User: A tryptophan sits on a loop at the heart of this site, on a DUF4240 domain-containing protein from an unclassified Kitasatospora. The binder is a helical miniprotein of 76 residues.

Target: MTDVLAELPLERILDYDERFHAVHESVYRWDVWAASYLIGGWFSDDGFIDFRAGLISLGREWFERVAAAPDSLADHPLVDSSGSVDDLEEALLQEDANYAALGAYARVTGVKDSYYDAQEARAASRPKREDIEPDMGEKWDFEDDGEMRRRLPRLAALCLEKDDDDEEGDED

Starting binder: SRLKRIRRFKKKVLSRKYTLRRLNHIYNYLEDLLEEAEEKGTEEAKEEVAILEDFLKKVKKMIDEAEKEEEEERRR

Predicted structure:
Amino acid sequence: MTDVLAELPLERILDYDERFHAVHESVYRWDVWAASYLIGGWFSDDGFIDFRAGLISLGREWFERVAAAPDSLADHPLVDSSGSVDDLEEALLQEDANYAALGAYARVTGVKDSYYDAQEARAASRPKREDIEPDMGEKWDFEDDGEMRRRLPRLAALCLEKDDDDEEGDED
Amino acid sequence: SRLKRIRRFKKKVLSRKYTLRRLNHIYNYLEDLLEEAEEKGTEEAKEEVAILEDFLKKVKKMIDEAEKEEEEERRR
């Protein structure tokens, strides 16, 4: 992505960046974060930033489906016939997408910090939006398997082990 | 349970290739989990400490290998 953006005028790079951030913020929700935790197995702010970039990288159709219902990731073609989400998670490891505009802008100008100055200048020319709080929806305990199965039943069925299906080296 | 989740996460991480940035994030997350387990001091938490210490050592090795690969790419 960085290579494609670096061929554009600087203003077009910033246009892309603005759209990317808006789309990225549109899935800043607890239910999307819970899906990230089920698929990846960990919970962090940085992990969630990267996961949302990964969702954007799946393409518009899948992004819109997941944004409407995060449990729909269970239908993704990369979930294999055994129910493994490993290929889906690998496709979602698109963290570099968060930095594509930064990298392209710096490459074209030859100045490391030029992106941040340009981004700040563009933000200063827009109406102030600091009074709008994001609606993240309802938060629950992501370590509560019962809540996960209730909230995201299809992803939980793929990602959480049943008590009698423990394969952690139990013999015989 | 948390112990089962840590074991599953360890198996997943050690079987995959990650960017250096992602590995550093995983390392920091595991350090936080280790600190929490050390503060609990329960029998279950002691088992978590043991598995997390081994997990951290292996992730550090992956980080070291990734740093070496990036240095070699820059020299070419």

How do they meet?

Model: The structures and binding outcomes discussed here are all computed, not measured. That tryptophan is target Trp42, and binder Phe9, His25, Ile26 and Tyr29 gather around it. Nearby, positive binder side chains pair with target acids: Arg5 with Asp145, Lys12 and Arg16 with Glu89, and Arg21 and Arg22 with Asp50 and Glu95. Each candidate is built on and compared with the reference, the best design so far.

User: What happens with Arg8→Trp, Thr19→His and Tyr29→Phe?

Model: They give a predicted loss. In the binder's first helix, Arg8 hydrogen-bonds to the backbone of target Cys159, whereas tryptophan lies against target Gly40 and Gly41. Binder Phe29 trades target Trp42 for Ser44, and position 19 still only grazes target Glu95. The binder shifts, and its Phe9 and His25 also leave Trp42, which may be the real cost.

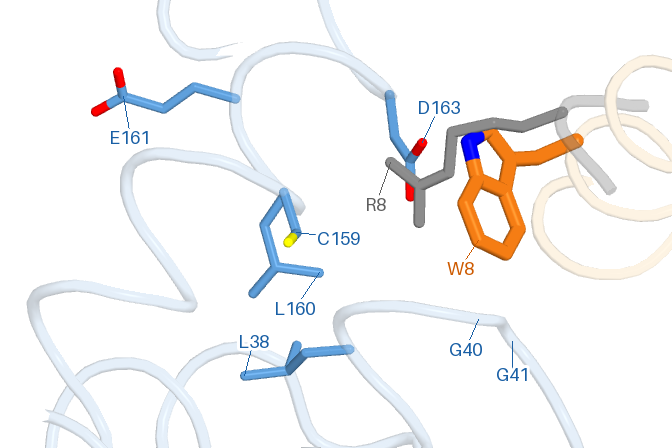
Arg8→Trp near target Gly40, Gly41 and Cys159, with the old side chain gray, the new one orange and target residues blue. The close-ups each come from a single predicted structure, whose polar contacts are dashed; only those that persist from model to model count as bonds in the text.

User: And Arg2→Glu with Thr19→Ile?

Model: The predicted loss is large. The original residues only brush target Glu143 and Glu95, respectively, and this candidate has no reliable placement. Repulsion between the new glutamate and Glu143 is plausible, but the two mutations cannot be separated.

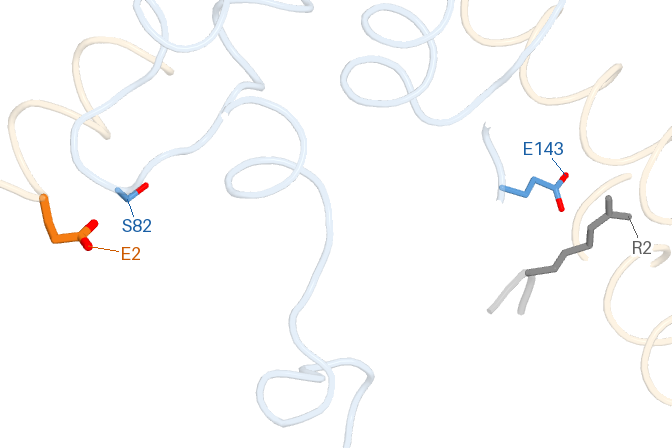
Arg2→Glu, overlaid on the earlier design's pose, near target Ser82 and Glu143.

User: How about Arg8→His, Arg16→Lys and His25→Trp?

Model: A loss is predicted. In the reference, binder Arg8 bonds to the target backbone, Arg16 forms salt bridges from a loop to target Asp86 and Glu89, and His25 touches target Trp42 and Asp46. The new arrangement is too uncertain to say what replaces these contacts.

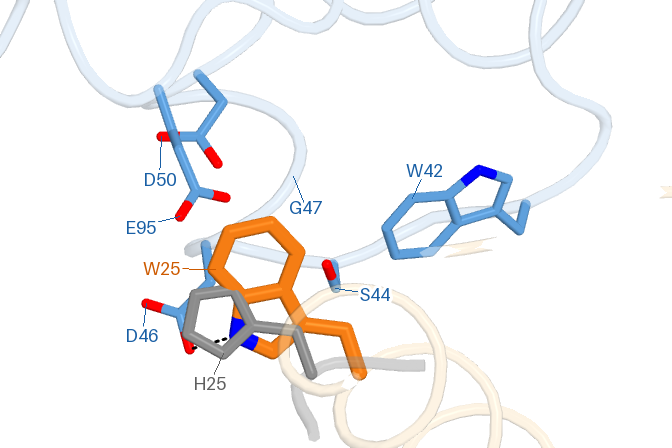
His25→Trp beside target Trp42, Ser44 and Asp46.

User: What do Phe9→Trp and Arg21→Asn do?

Model: Together they bring a predicted loss. Binder Phe9 rests on target Gly41 and Trp42, while the larger tryptophan instead hydrogen-bonds to the backbone of target Gly40. In the second helix, the short, neutral Asn21 gives up arginine's salt bridges to target Asp50 and Glu95. Either change could be responsible.

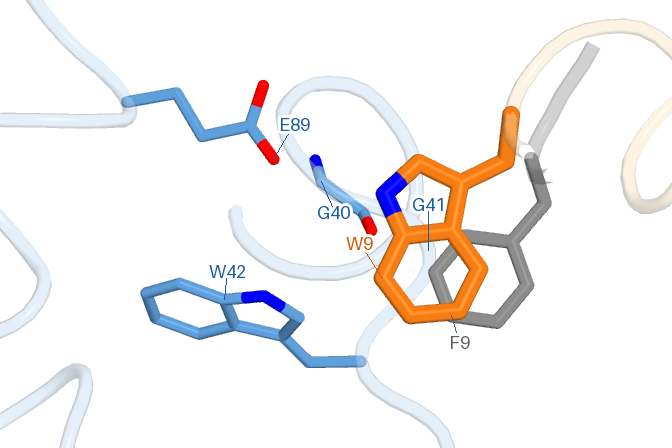
Phe9→Trp near target Gly40, Gly41 and Trp42.

User: What about His25→Asp alone?

Model: This is a predicted gain, and the candidate becomes the reference. Histidine in the second helix leans on target Trp42 and bonds to Asp46. Aspartate instead hydrogen-bonds to target Ser44 and the backbone of Gly47, while binder Lys12 adds a bond to the backbone of target Gly40. A carboxylate is a good hydrogen-bond acceptor, which seems to outweigh having the target's negative Asp46 close by.

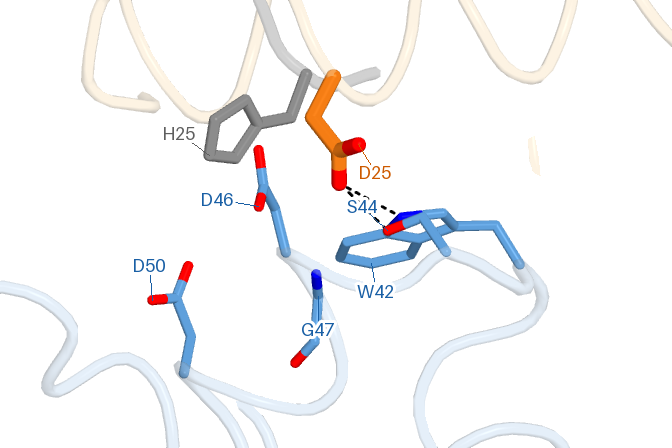
His25→Asp among target Trp42, Ser44, Asp46 and Gly47.

User: How does Tyr29→Phe fare by itself?

Model: It comes out as a predicted loss. The ring, in the second helix, keeps target Trp42 and Phe43 and adds Tyr37, though binder Arg2 loses a salt bridge to target Glu143. The hydroxyl appears useful, but the local contacts do not show why.

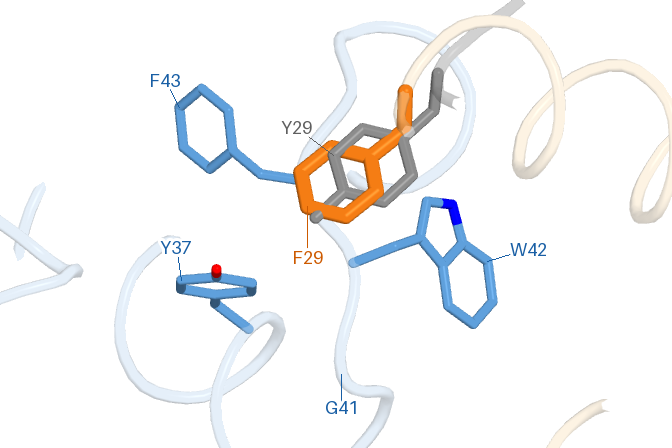
Tyr29→Phe beside target Tyr37, Trp42 and Phe43.

User: And Arg8→Gln?

Model: The prediction is essentially unchanged, so Arg8 stays. In this reference it merely skims target Cys159 and Lys162, and glutamine also skims Cys159, leaving little to lose.

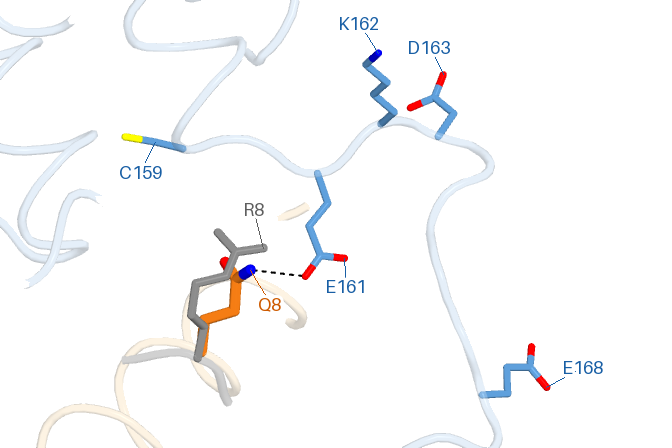
Arg8→Gln near target Cys159, Glu161 and Lys162.

User: What comes of Phe9→Leu with Asp64→Glu?

Model: Predicted binding holds level, and neither mutation is kept. Leucine covers target Gly41 and Trp42 as phenylalanine does, suggesting that an aromatic ring is unnecessary here. Binder position 64, in the third helix, has no lasting target contact with either acid.

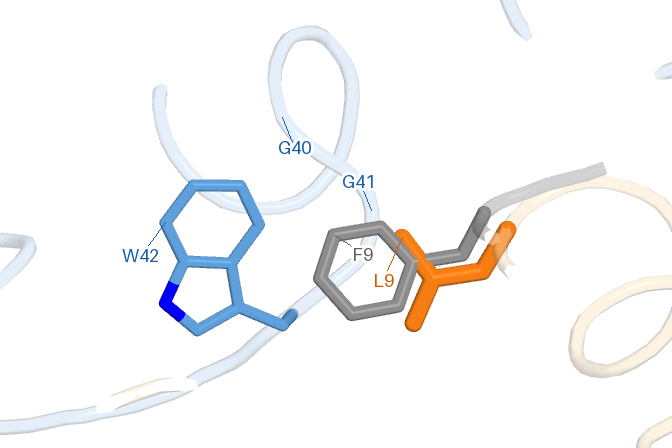
Phe9→Leu beside target Gly40, Gly41 and Trp42.

User: What about Lys11→Tyr?

Model: A large loss is predicted. Neither side chain at this first-helix position steadily touches the target, so the contacts leave the result unexplained.

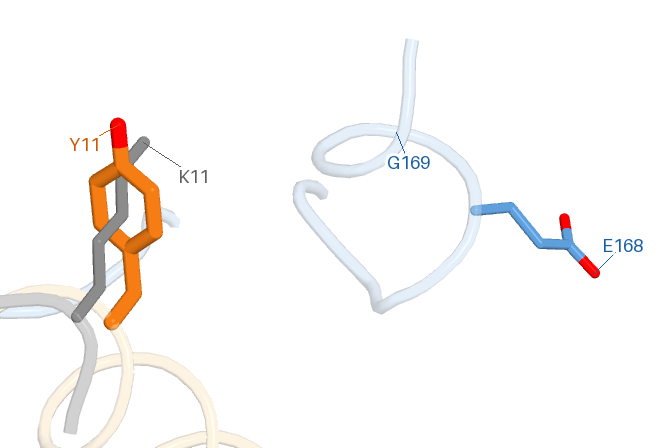
Lys11→Tyr with target Glu168 and Gly169.

User: And Phe9→Leu paired with Ile26→Leu?

Model: The pair yields a predicted gain, and both join Asp25 in the reference. Binder Leu9 retains target Gly41 and Trp42, and Leu26, in the second helix, meets Trp42 as isoleucine does. Elsewhere, binder Tyr18 settles onto Trp42, Arg5 bonds to target Tyr37 and Arg8 pairs with target Asp145, while binder Thr19 lets go of target Glu95.

Because Leu9 makes no clear difference alongside Glu64, the gain probably involves Leu26, alone or with Leu9. Leucine branches farther from the backbone than isoleucine and may fit the tryptophan more comfortably.

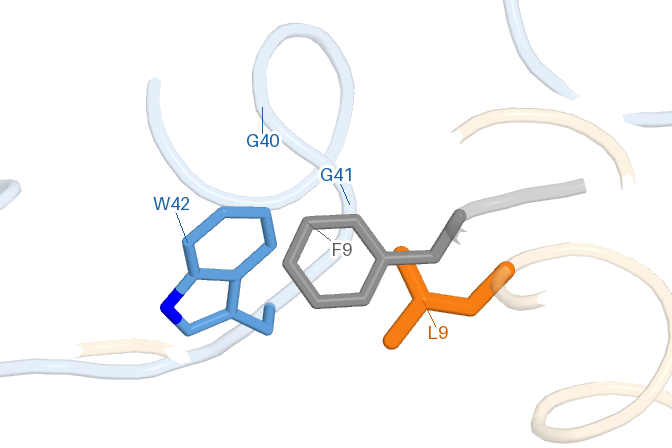
Phe9→Leu near target Gly40, Gly41 and Trp42.

User: What does Arg7→Lys do?

Model: It makes no appreciable predicted difference, and the reference stands. Both side chains are positive, and neither engages the target from this spot in the first helix. The salt bridge from binder Arg8 to target Asp145 disappears, which suggests that it is dispensable.

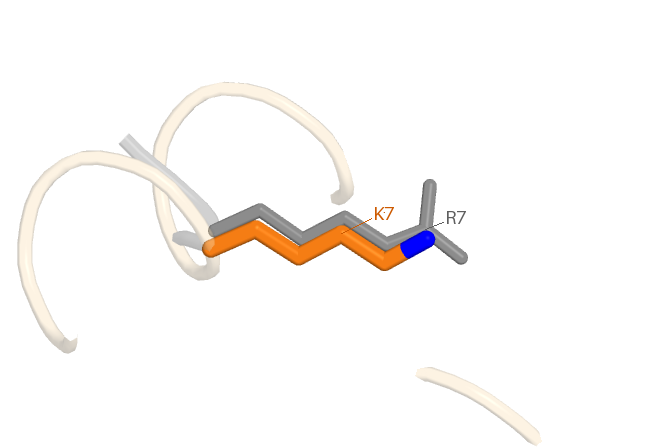
Arg7→Lys, with no target residue near enough to be drawn.

User: How about Arg22→His?

Model: The result is a predicted loss. In the current reference, Arg22 of the second helix lies against target Trp42 and Leu93. Histidine keeps Leu93 and hydrogen-bonds to target Asp50, but leaves the tryptophan. Arginine's long chain and flat tip may therefore serve as a packing surface here.

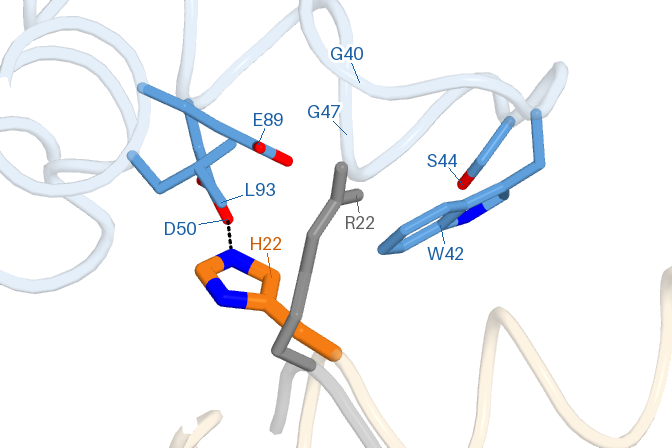
Arg22→His among target Trp42, Asp50 and Leu93.

User: And Tyr18→Asn with Arg22→Trp?

Model: That candidate shows a large predicted loss. Binder Tyr18 reaches target Trp42 from a loop, whereas asparagine makes no stable contact. Binder Trp22 touches target Trp42 but gives up Leu93. The binder also shifts, and its Arg5 and Arg8 both part from target Asp145. A new ring at position 22 apparently cannot replace the original pair's fit.

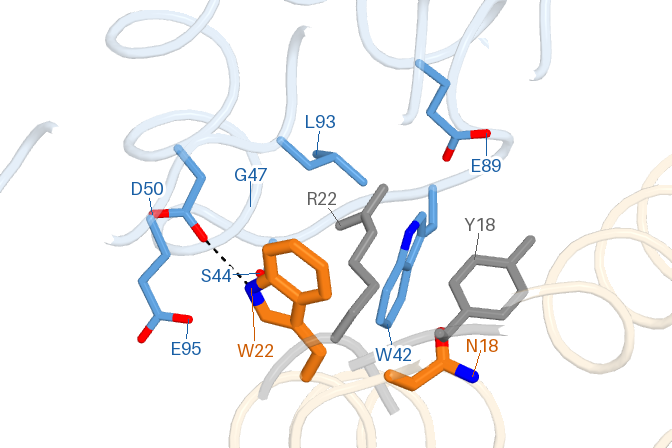
Arg22→Trp and Tyr18→Asn around target Trp42, Leu93 and Glu95.

User: What happens with Leu9→Tyr?

Model: This single mutation causes a large predicted loss. Leucine sits on target Gly41 and Trp42, while tyrosine sits on Gly40 and Gly41, and binder Lys12 loses its bond to the Gly40 backbone. Tryptophan at binder position 9 also misses Trp42, whereas phenylalanine and leucine reach it. The likely lesson is that this space suits a wholly nonpolar side chain no bigger than phenylalanine.

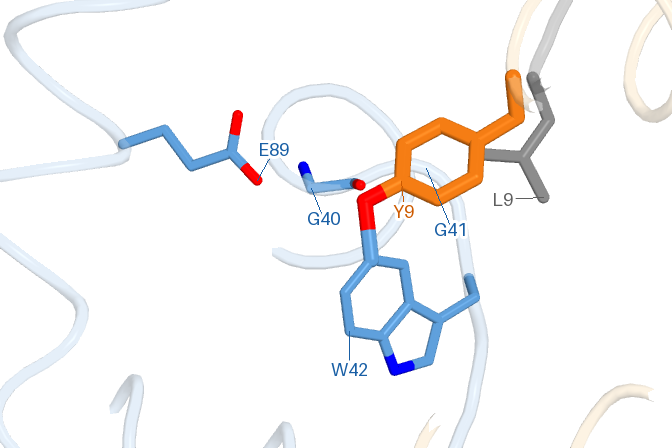
Leu9→Tyr beside target Gly40, Gly41 and Trp42.

User: What about Arg8→Asp and Arg22→Leu?

Model: Predicted binding suffers a large loss. Binder Arg8 pairs with target Asp145 and Glu167, but aspartate finds no steady partner and may be repelled. Binder Leu22 touches target Asp46 in place of Trp42 and Leu93, and binder Tyr18 comes off Trp42 too. Charge and packing change together, so neither can take all the blame.

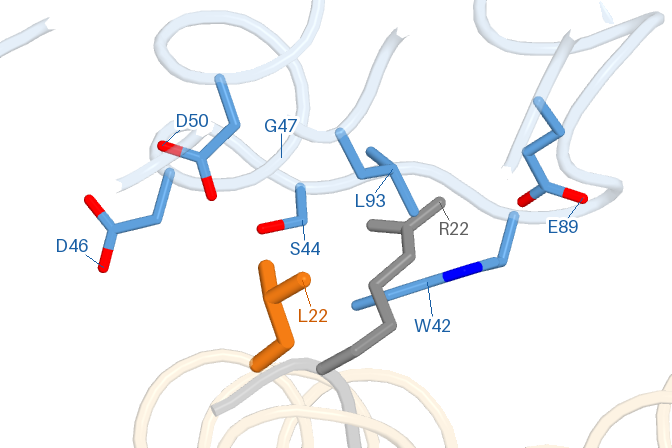
Arg22→Leu near target Trp42, Asp46 and Leu93.

User: How do Arg21→Tyr and Arg22→Ile fare?

Model: They produce a large predicted loss. Binder Ile22 preserves contact with target Trp42 and Leu93. Binder Tyr21 rests against target Asp46 and Glu95 but cannot form arginine's salt bridges to Asp50 and Glu95. As with Asn21, the missing charge is a reasonable suspect, though neither mutation at position 21 appears alone.

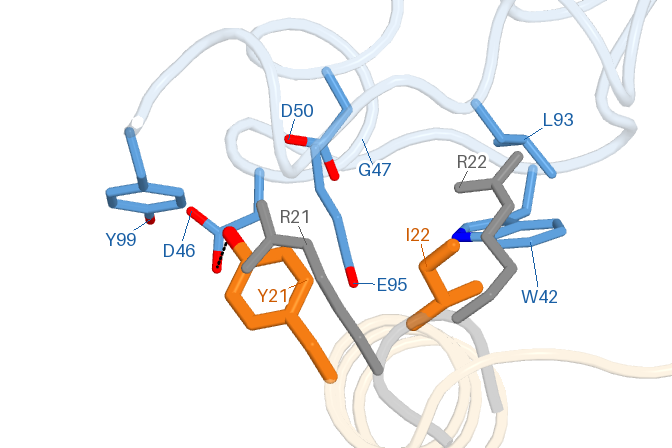
Arg22→Ile and Arg21→Tyr among target Trp42, Asp50, Leu93 and Glu95.

User: And Ser1→Asn, Arg5→Val and Ala50→Lys?

Model: A gain is predicted, and all three enter the reference. In the first helix, Val5 keeps arginine's packing against target Glu143 but drops its hydrogen bonds and its salt bridge to target Asp145. Binder Asn1 just reaches Glu143, which serine does not steadily do, and position 50 in the third helix has no stable target contact either way.

Meanwhile, binder Arg8 gains packing against target Leu160 and a salt bridge to Glu161, and binder Lys12 exchanges its bond to target Gly40 for a salt bridge to Asp86. These rearrangements may explain the gain, but no single mutation can be credited.

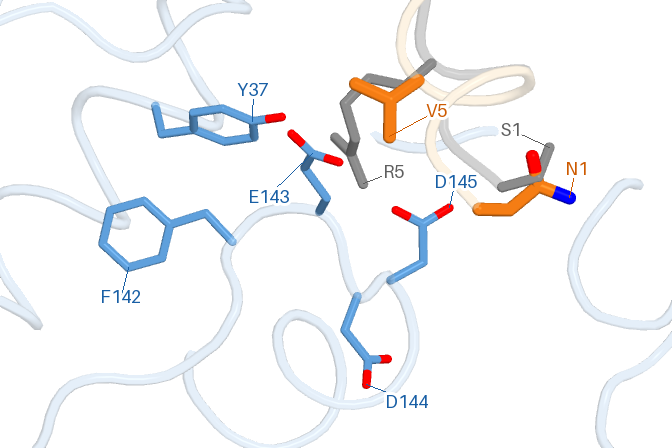
Arg5→Val and Ser1→Asn near target Tyr37, Glu143 and Asp145.

User: Which design is best overall?

Model: It is this latest reference, carrying Ser1→Asn, Arg5→Val, Phe9→Leu, His25→Asp, Ile26→Leu and Ala50→Lys. It shows a large predicted gain over the start, with a confidently modelled interface.

Final binder: NRLKVIRRLKKKVLSRKYTLRRLNDLYNYLEDLLEEAEEKGTEEAKEEVKILEDFLKKVKKMIDEAEKEEEEERRR

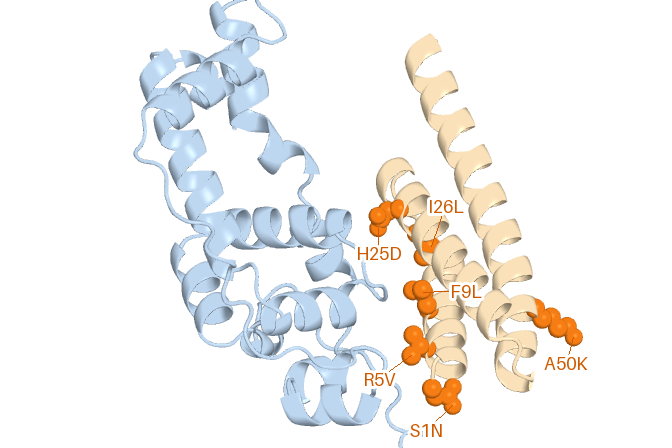
The whole final complex, with the target pale blue, the binder pale orange and side chains that differ from the start as orange spheres.

User: So what does this target want from a binder?

Model: The predictions favor a close fit around target Trp42, supplied by binder Leu9, Tyr18, Arg22, Leu26 and Tyr29. At binder position 25 they favor a small hydrogen-bond acceptor, aspartate, which bonds to target Trp42 and Ser44 in the final model.

Around that core, they favor long, positive side chains facing the target's acids: binder Lys12 and Arg16 toward Asp86 and Glu89, Arg21 toward Asp50 and Glu95, Arg8 toward Asp145 and Glu161, and Arg2 toward Glu143. Not every salt bridge is needed, since the best design has valine at position 5.

In the binder, they disfavor tyrosine at 9 or 11, histidine at 22 and removal of the Tyr29 hydroxyl. Less certainly, because the mutations come in groups, they also argue against tryptophan at 9, acids at 2 or 8, neutral residues at 21 and other replacements for Arg22.